Our target was a CHRD domain-containing protein from Acetobacteraceae, or possibly a single domain of it. The site combined residues on strands with those in the neighboring loops.

Target sequence: MRCHSEFCGRSQYMIRSYLFAGLTLAAPVLAVAPAEARTQHVTGQFTPAAGVTETPSGSVTATLDDKKNLVTYHITWKGLSGPVMAAHFHGPADPGQDAGVLAPISGPYTSPLRGAVILTPEQVTALRAGRVYVNLHTAAHPDGEARAQLQVR

Starting minibinder, 70 residues: SEEEERLMREFEEIMEKAERKAREKGRPFDFGNNPELLKAMGKLYKKYAKDPKLEELFNRLMYKKSYKYQ

The two are predicted to dock like this:
């Protein structure tokens, strides 16, 4: 008789840990189930800022790791009047309201743009409340050309 | 044209000033995180961009500089 099935192995073993040599893999997977609630998805769609006649479009997609307060983002855009010269997270503000810079977005400002930022707990609270937006600034619109209000799902 | 040459000269003066300020502070020039540069370029844009040909030229100059520094 030999093991083959789940137990394979071989081996005399020694490894009751070997019984769960695969066990080390399984146990961490089970523990991961609660951790799934700790990574959330963040999305937003760019629309023209107030008074802008250009028709910018694009999106923000990101993940929020709420244990680390880490936002890892992927931003795309097109239809701007010219190159992006600055980008920031802004808040806290509801749609239609403006707020100051909450966190920077580093360049280079080419689409697609990827990066990460660690937020304070207060900033994460604003993000979860839908009170954070991304603003793209250009020479034609130094106060902002395109805005994407962010939603956590 | 004369207006195109003027735009290009003023654009380069703004860029040279921003680059000089970075050198004086001992920092590499950062095109994309420079509020003074953004403000100066916004003023230059408003001065010339009423003419669509000058707006196009401005944007070509901006894309060229943006690409160079990014």
């Amino acid at each position: 008789m030999r093991c083959h099935s789940e137990f394979c192995g071989r081996s005399q073993y020694m490894i009751r840990s070997y019984l769960f040599a695969g066990l080390t893999l399984a146990a961490p997977v089970l523990a991961v189930a609660p951790a799934e609630a700790r990574t959330q998805h963040v999305t937003g769609q760019f629309t023209p800022a107030a008074g802008v006649t250009e028709t910018p479009s694009g999106s923000v997609t990101a993940t929020l790791d709420d244990k680390k307060n880490l936002v890892t983002y992927h931003i795309t855009w097109k239809g701007l009047s010219g190159p992006v010269m600055a980008a920031h997270f802004h808040g806290p503000a509801d749609p239609g309201q403006d707020a100051g810079v909450l966190a920077p977005i580093s360049g280079p400002y080419t689409s697609p743009l990827r990066g990460a930022v660690i937020l304070t707990p207060e900033q994460v609270t604003a993000l979860r409340a839908g009170r954070v937006y991304v603003n793209l600034h250009t020479a034609a619109h130094p106060d902002g050309e395109a805005r994407a209000q962010l939603q956590v799902r | 044209s004369e207006e195109e040459e003027r735009l290009m000269r003023e654009f380069e003066e703004i860029m040279e000033k921003a680059e000089r300020k970075a050198r004086e502070k001992g920092r590499p020039f950062d095109f994309g995180n420079n509020p003074e540069l953004l403000k100066a370029m916004g003023k230059l844009y408003k001065k010339y961009a009423k003419d669509p040909k000058l707006e196009e030229l401005f944007n070509r100059l901006m894309y060229k500089k943006s690409y160079k520094y990014q």

At the outset, the binder's F31, L37, L38, M41 and M62 gathered around the target's M85, on a strand, while its second and third helices also reached target loops at A139 and P83. Each candidate was made from the best design so far, which we call the working design. All structures and binding outcomes here were computed, and none was measured.

## Candidate 1

We began with G32→F and N59→S. In the binder's loop, G32 had made a backbone hydrogen bond to target Y109, while N59, on helix 3, had bonded to the backbone of target S81. The pair underperformed badly in silico. No reliable binding mode emerged, so we could not separate crowding by the ring from the cost of shortening asparagine.

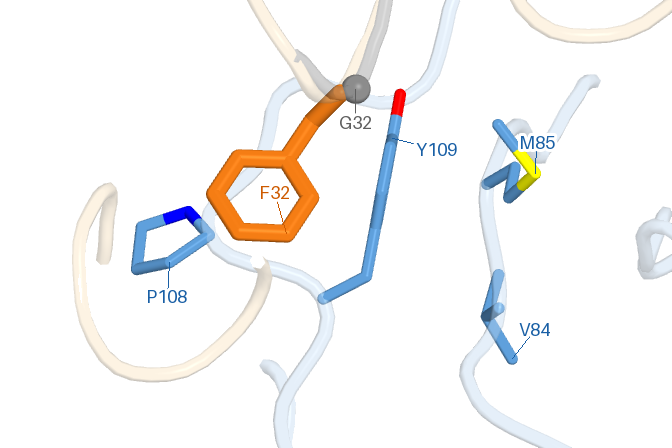
G32→F laid onto the earlier pose, with the old side chain gray, the new one orange, and target V84, M85, P108 and Y109 blue. Only one of the repeated predictions is pictured each time, with dashes for its possible hydrogen bonds; the text counts only contacts that most of the models share.

## Candidate 2

Next came F58→I and M62→F on helix 3, where F58 had rested against target A139, and M62 against target P83 and M85. The modelled interface deteriorated. The binder shifted, I58 made no lasting contact, and F62 lay against target M85 and A139. Moving the ring one helical turn apparently failed to reproduce the original fit.

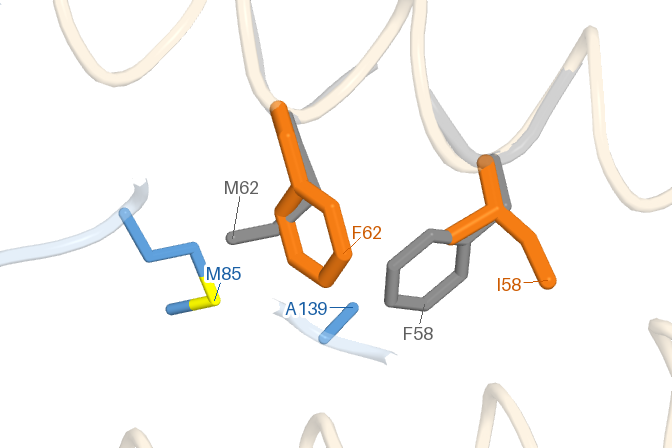
M62→F and F58→I near target M85 and A139, with the old binder laid onto the new pose.

## Candidate 3

N33→Q lengthened a loop residue that had only grazed target M85. This candidate came out far ahead in the prediction and became the working design. Q33 hydrogen-bonded to the target's H88, Y109 and I105 backbone, although binder L37 left target M85. The extra methylene probably brought the amide within reach of these polar partners.

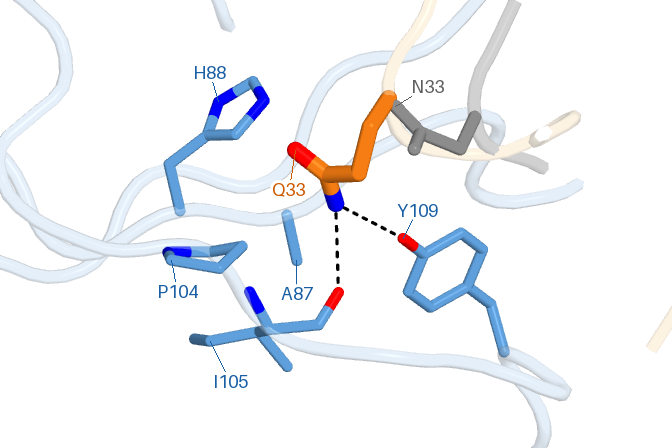
N33→Q among target A87, H88, P104, I105 and Y109.

## Candidate 4

G32→L, L38→Y, G42→N and Y63→L came together. G32 had skimmed target M85, A86, H88 and Y109. On helix 2, L38 had nestled against target M85, H137 and P142, and G42 had brushed target A139 and P142. Y63, on helix 3, had covered target P83.

The result was far inferior by the score and could not be placed confidently. Enlarging three residues close to the target may have crowded the interface.

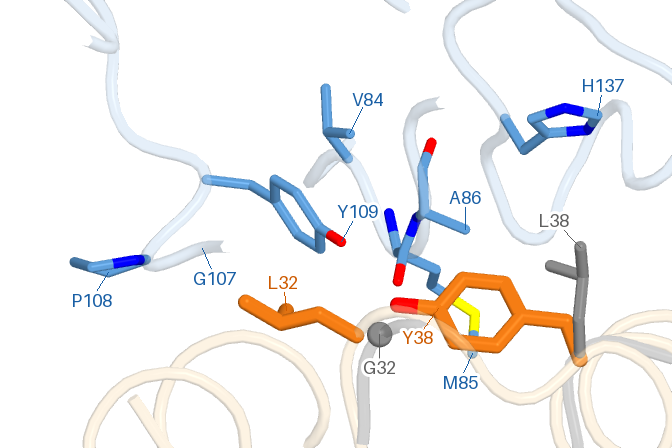
L38→Y and G32→L laid onto the earlier pose, near target M85, Y109 and H137.

## Candidate 5

Here the edits were F31→Y, L38→W, M41→L and Y45→P. The loop's F31 and helix 2's L38 and M41 had surrounded target M85, while Y45 had leaned on target A139 and A140. The set was predicted to be strongly deleterious, leaving no dependable pose. Proline might have disrupted helix 2, or tryptophan might have been too bulky.

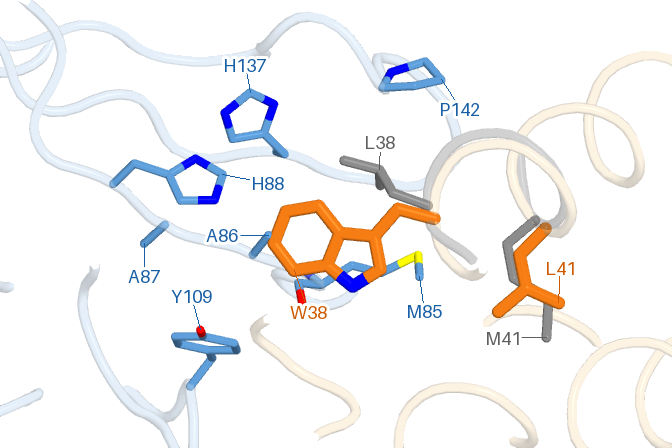
L38→W and M41→L laid onto the earlier pose, near target M85, H137 and P142.

## Candidate 6

M41→Y and Y45→I changed helix 2's contacts with target M85 and with target A139 and A140, respectively. This candidate fell far behind in the prediction, and its placement was uncertain. A rigid ring may have fitted less well than flexible methionine, and isoleucine may have lacked tyrosine's reach.

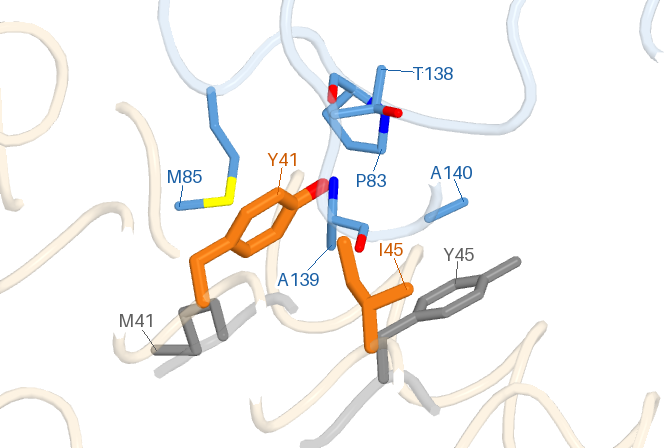
M41→Y and Y45→I laid onto the earlier pose, near target M85, A139 and A140.

## Candidate 7

Q33→S replaced the glutamine bonded to target H88, Y109 and I105, and Q70→R replaced the terminal residue lying on target P108. The modelled interface deteriorated sharply. R70 kept that contact and binder G32 gained a backbone bond to target H88, but S33 held nothing consistently. Serine was probably too short to span the gap.

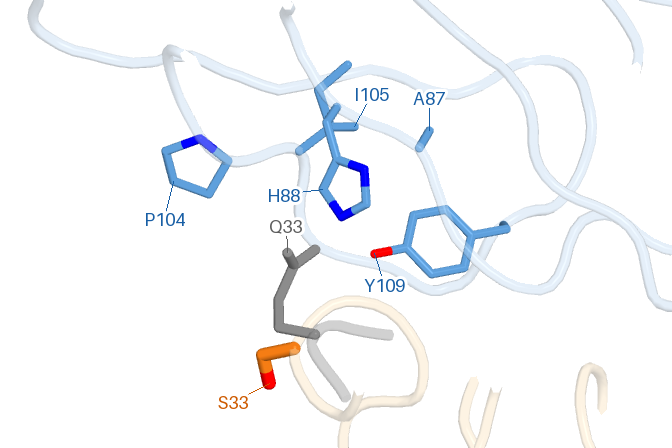
Q33→S beside target H88, I105 and Y109.

## Candidate 8

G32→A added just a methyl group where the loop had skimmed target M85, A86, H88 and Y109. It underperformed by a wide margin in silico, even though A32 settled against target Y109. Glycine may have allowed a close approach or a backbone shape that alanine could not match.

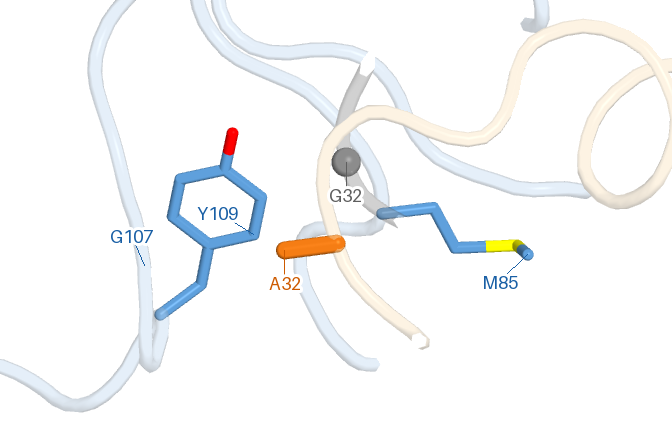
G32→A beside target M85, G107 and Y109.

## Candidate 9

On helix 3, S66→Q extended a residue that had scarcely reached target V84. The edit was predicted to be roughly neutral and was not kept. Q66 did hydrogen-bond to the target's V84 backbone, but the cost of ordering and desolvating a longer side chain may have offset that.

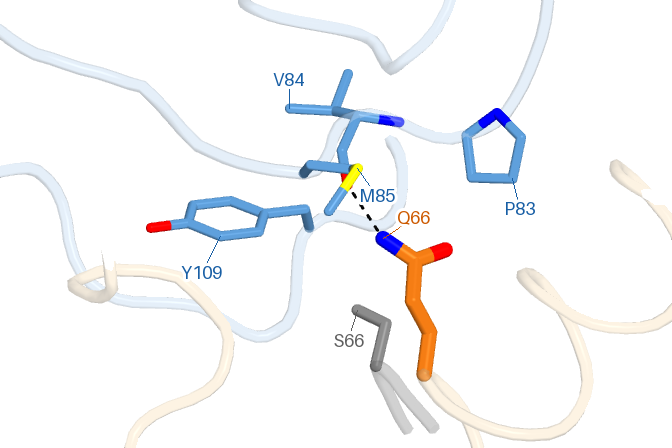
S66→Q near target P83, V84, M85 and Y109.

## Candidate 10

We then had F31→Y, L38→A, N59→D and Y67→G. F31 and L38 had flanked target M85, N59 had engaged target S81 and P83, and Y67 had lacked a regular partner. The combination was greatly inferior by the score, with no trustworthy pose. Lost hydrophobic packing at binder position 38, or a glycine loosening helix 3, could have contributed.

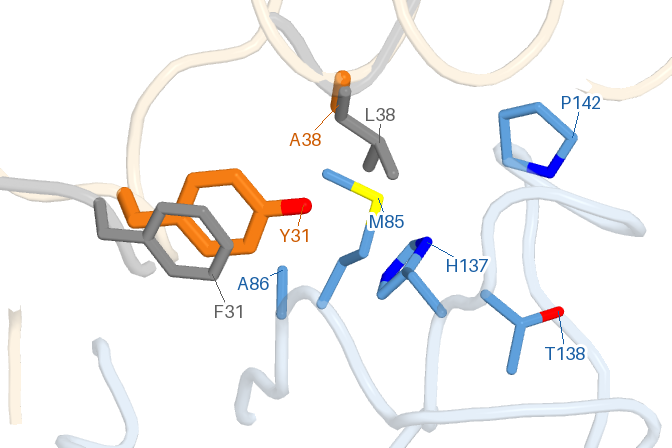
L38→A and F31→Y laid onto the earlier pose, near target M85, H137 and P142.

## Candidate 11

F31→I and N59→Q altered the ring against target M85 and the amide against target S81 and P83. The pair came out far behind in the prediction. With no settled binding mode, there were no contacts to explain why.

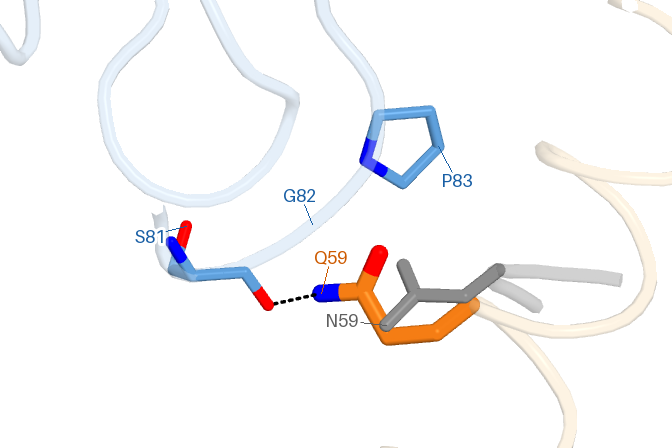
N59→Q beside target S81, G82 and P83.

## Candidate 12

This candidate combined L38→F, N59→H, Y63→F and Y67→F. L38 had sat among target M85, H137 and P142, N59 and Y63 had shared target P83, and Y67 had made no persistent contact. It underperformed severely in silico and found no convincing placement. A ring at binder position 38 was again a possible culprit, though no candidate isolated it.

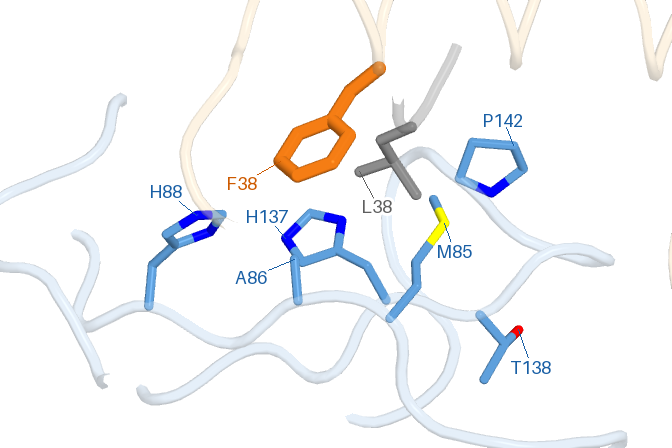
L38→F among target M85, H88, H137 and P142.

## Candidate 13

G42→S and M62→V followed. G42 had lightly touched target A139 and P142, and M62 had pressed against target P83 and M85. The modelled interface improved, and both edits entered the working design.

S42 now fitted against both its neighbors and hydrogen-bonded to the target's A139 backbone, while V62 kept methionine's partners. Binder Q33 gained a bond to the target's A87 backbone, although binder N59 lost its bond to target S81. Serine plausibly filled a small gap, but valine may have helped too.

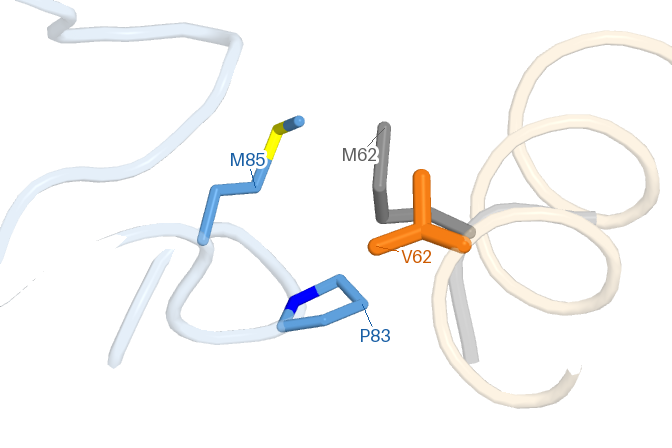
M62→V against target P83 and M85.

## Candidate 14

G32→A returned in the updated design, where glycine had grazed target M85 through H88 and Y109. It was predicted to be deleterious. A32 again met target Y109, and binder Q33 lost its bond to target A87, suggesting that even a methyl disturbed the neighboring glutamine.

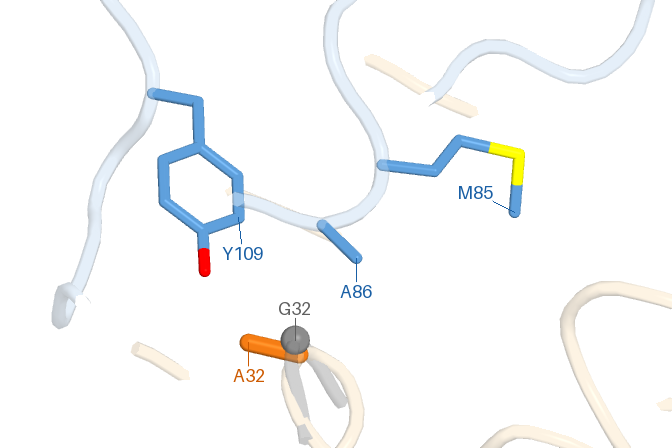
G32→A near target M85, A86 and Y109.

## Candidate 15

The next edits were F31→Y, M41→K, F58→W and Y63→N. F31 and M41 had contacted target M85, F58 target A139, and Y63 target P83. The result was far inferior by the score.

In a shifted pose, Y31 met target Y109 and W58 met target P83 and M85. K41 bonded to the target backbone at M85, and N63 at V84 and Y109. However, binder Q33 lost its bonds to target A87, H88 and I105, which probably outweighed the gains.

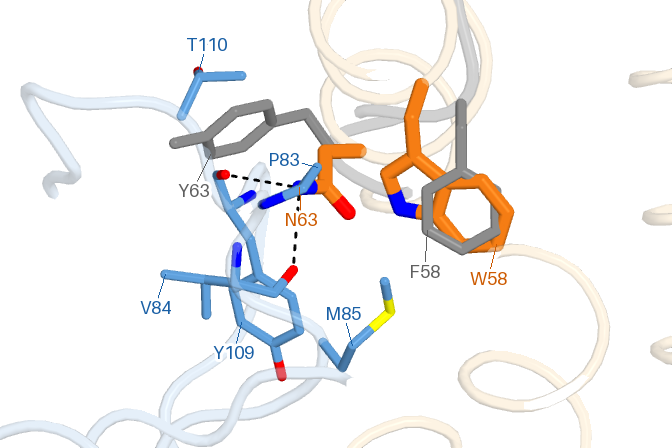
Y63→N and F58→W near target P83, V84, M85 and Y109, with the old binder laid onto the new pose.

## Candidate 16

Then came P28→K, E55→K, N59→D and S66→Q. The loop's P28 had lacked a stable contact. Along helix 3, E55 had brushed target S81, N59 had rested on target P83, and S66 had grazed target Y109. This candidate outperformed the working design in silico and replaced it, carrying all four edits forward.

K55 hydrogen-bonded to the target's S81 backbone, D59 stayed on target P83, and K28 remained unengaged. Q66 bonded to the target backbone at V84 and Y109 and lay against P108 and Y109, while binder Y67 reached target T110. Longer polar side chains probably secured both ends of the helix. S66→Q alone had been neutral, so any benefit from it likely depended on the other changes.

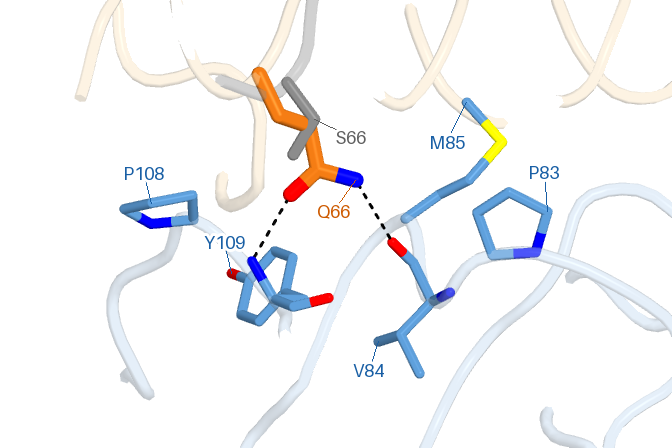
S66→Q among target V84, P108 and Y109.

## Candidate 17

G32→Y and S42→L replaced the glycine skimming the target's M85 strand and the serine bonded to target A139. The modelled interface deteriorated greatly. Y32 lay across target G107, P108 and Y109, and L42 kept serine's packing without its hydrogen bond. Binder F31, Q33 and L38 lost contact with target M85, A87 and H137, respectively, as though the added bulk had pried them away.

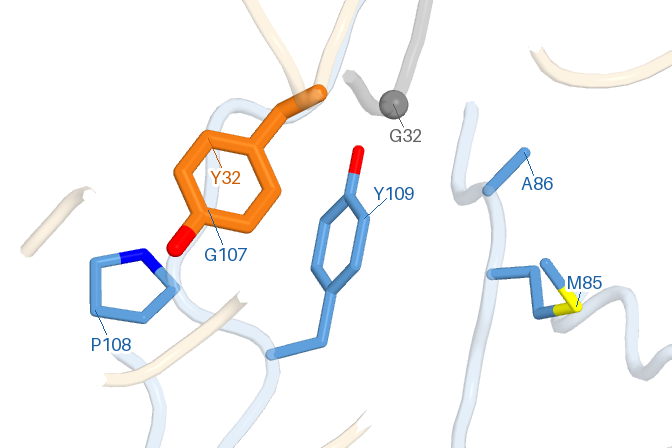
G32→Y near target M85, G107, P108 and Y109.

## What the predictions favored

The best design was candidate 16, which came out far ahead of the start in the prediction. It carried P28→K, N33→Q, G42→S, E55→K, N59→D, M62→V and S66→Q.

Final sequence: SEEEERLMREFEEIMEKAERKAREKGRKFDFGQNPELLKAMSKLYKKYAKDPKLKELFDRLVYKKQYKYQ

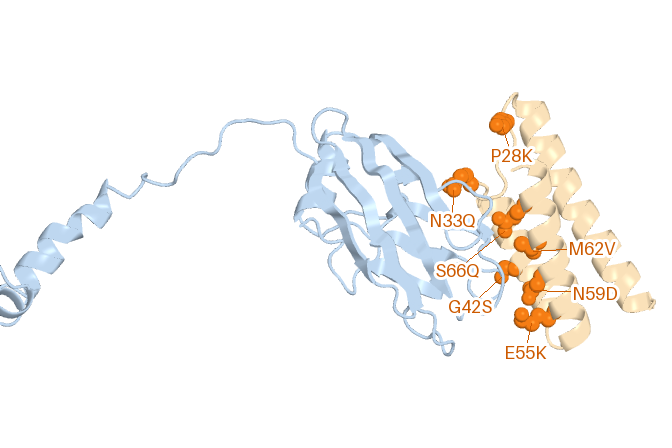
The final complex, with the target pale blue, the binder pale orange, and side chains that differ from the start as orange spheres.

The predictions favored a hydrophobic collar around target M85, formed by binder F31, L38, M41 and V62. Beyond it, the binder's aromatic Y45 and F58 covered target A139, and its Y63 and D59 rested on target P83.

Around that core, they favored polar side chains of suitable length, often reaching the target's backbone. The clearest case was binder Q33, bonded to target A87, H88, I105 and Y109. A small serine at binder position 42, lysine at 55 and glutamine at 66 were favored only as parts of combinations, and binder Y67 completed the edge at target P108 and T110.

They disfavored replacing binder G32, even with alanine, and combinations that shortened or dislodged Q33, put larger residues than serine at 42, or replaced F31, L38, M41, Y45 or F58. A new contact was no guarantee of better predicted binding, especially when it came at the expense of Q33's hydrogen bonds.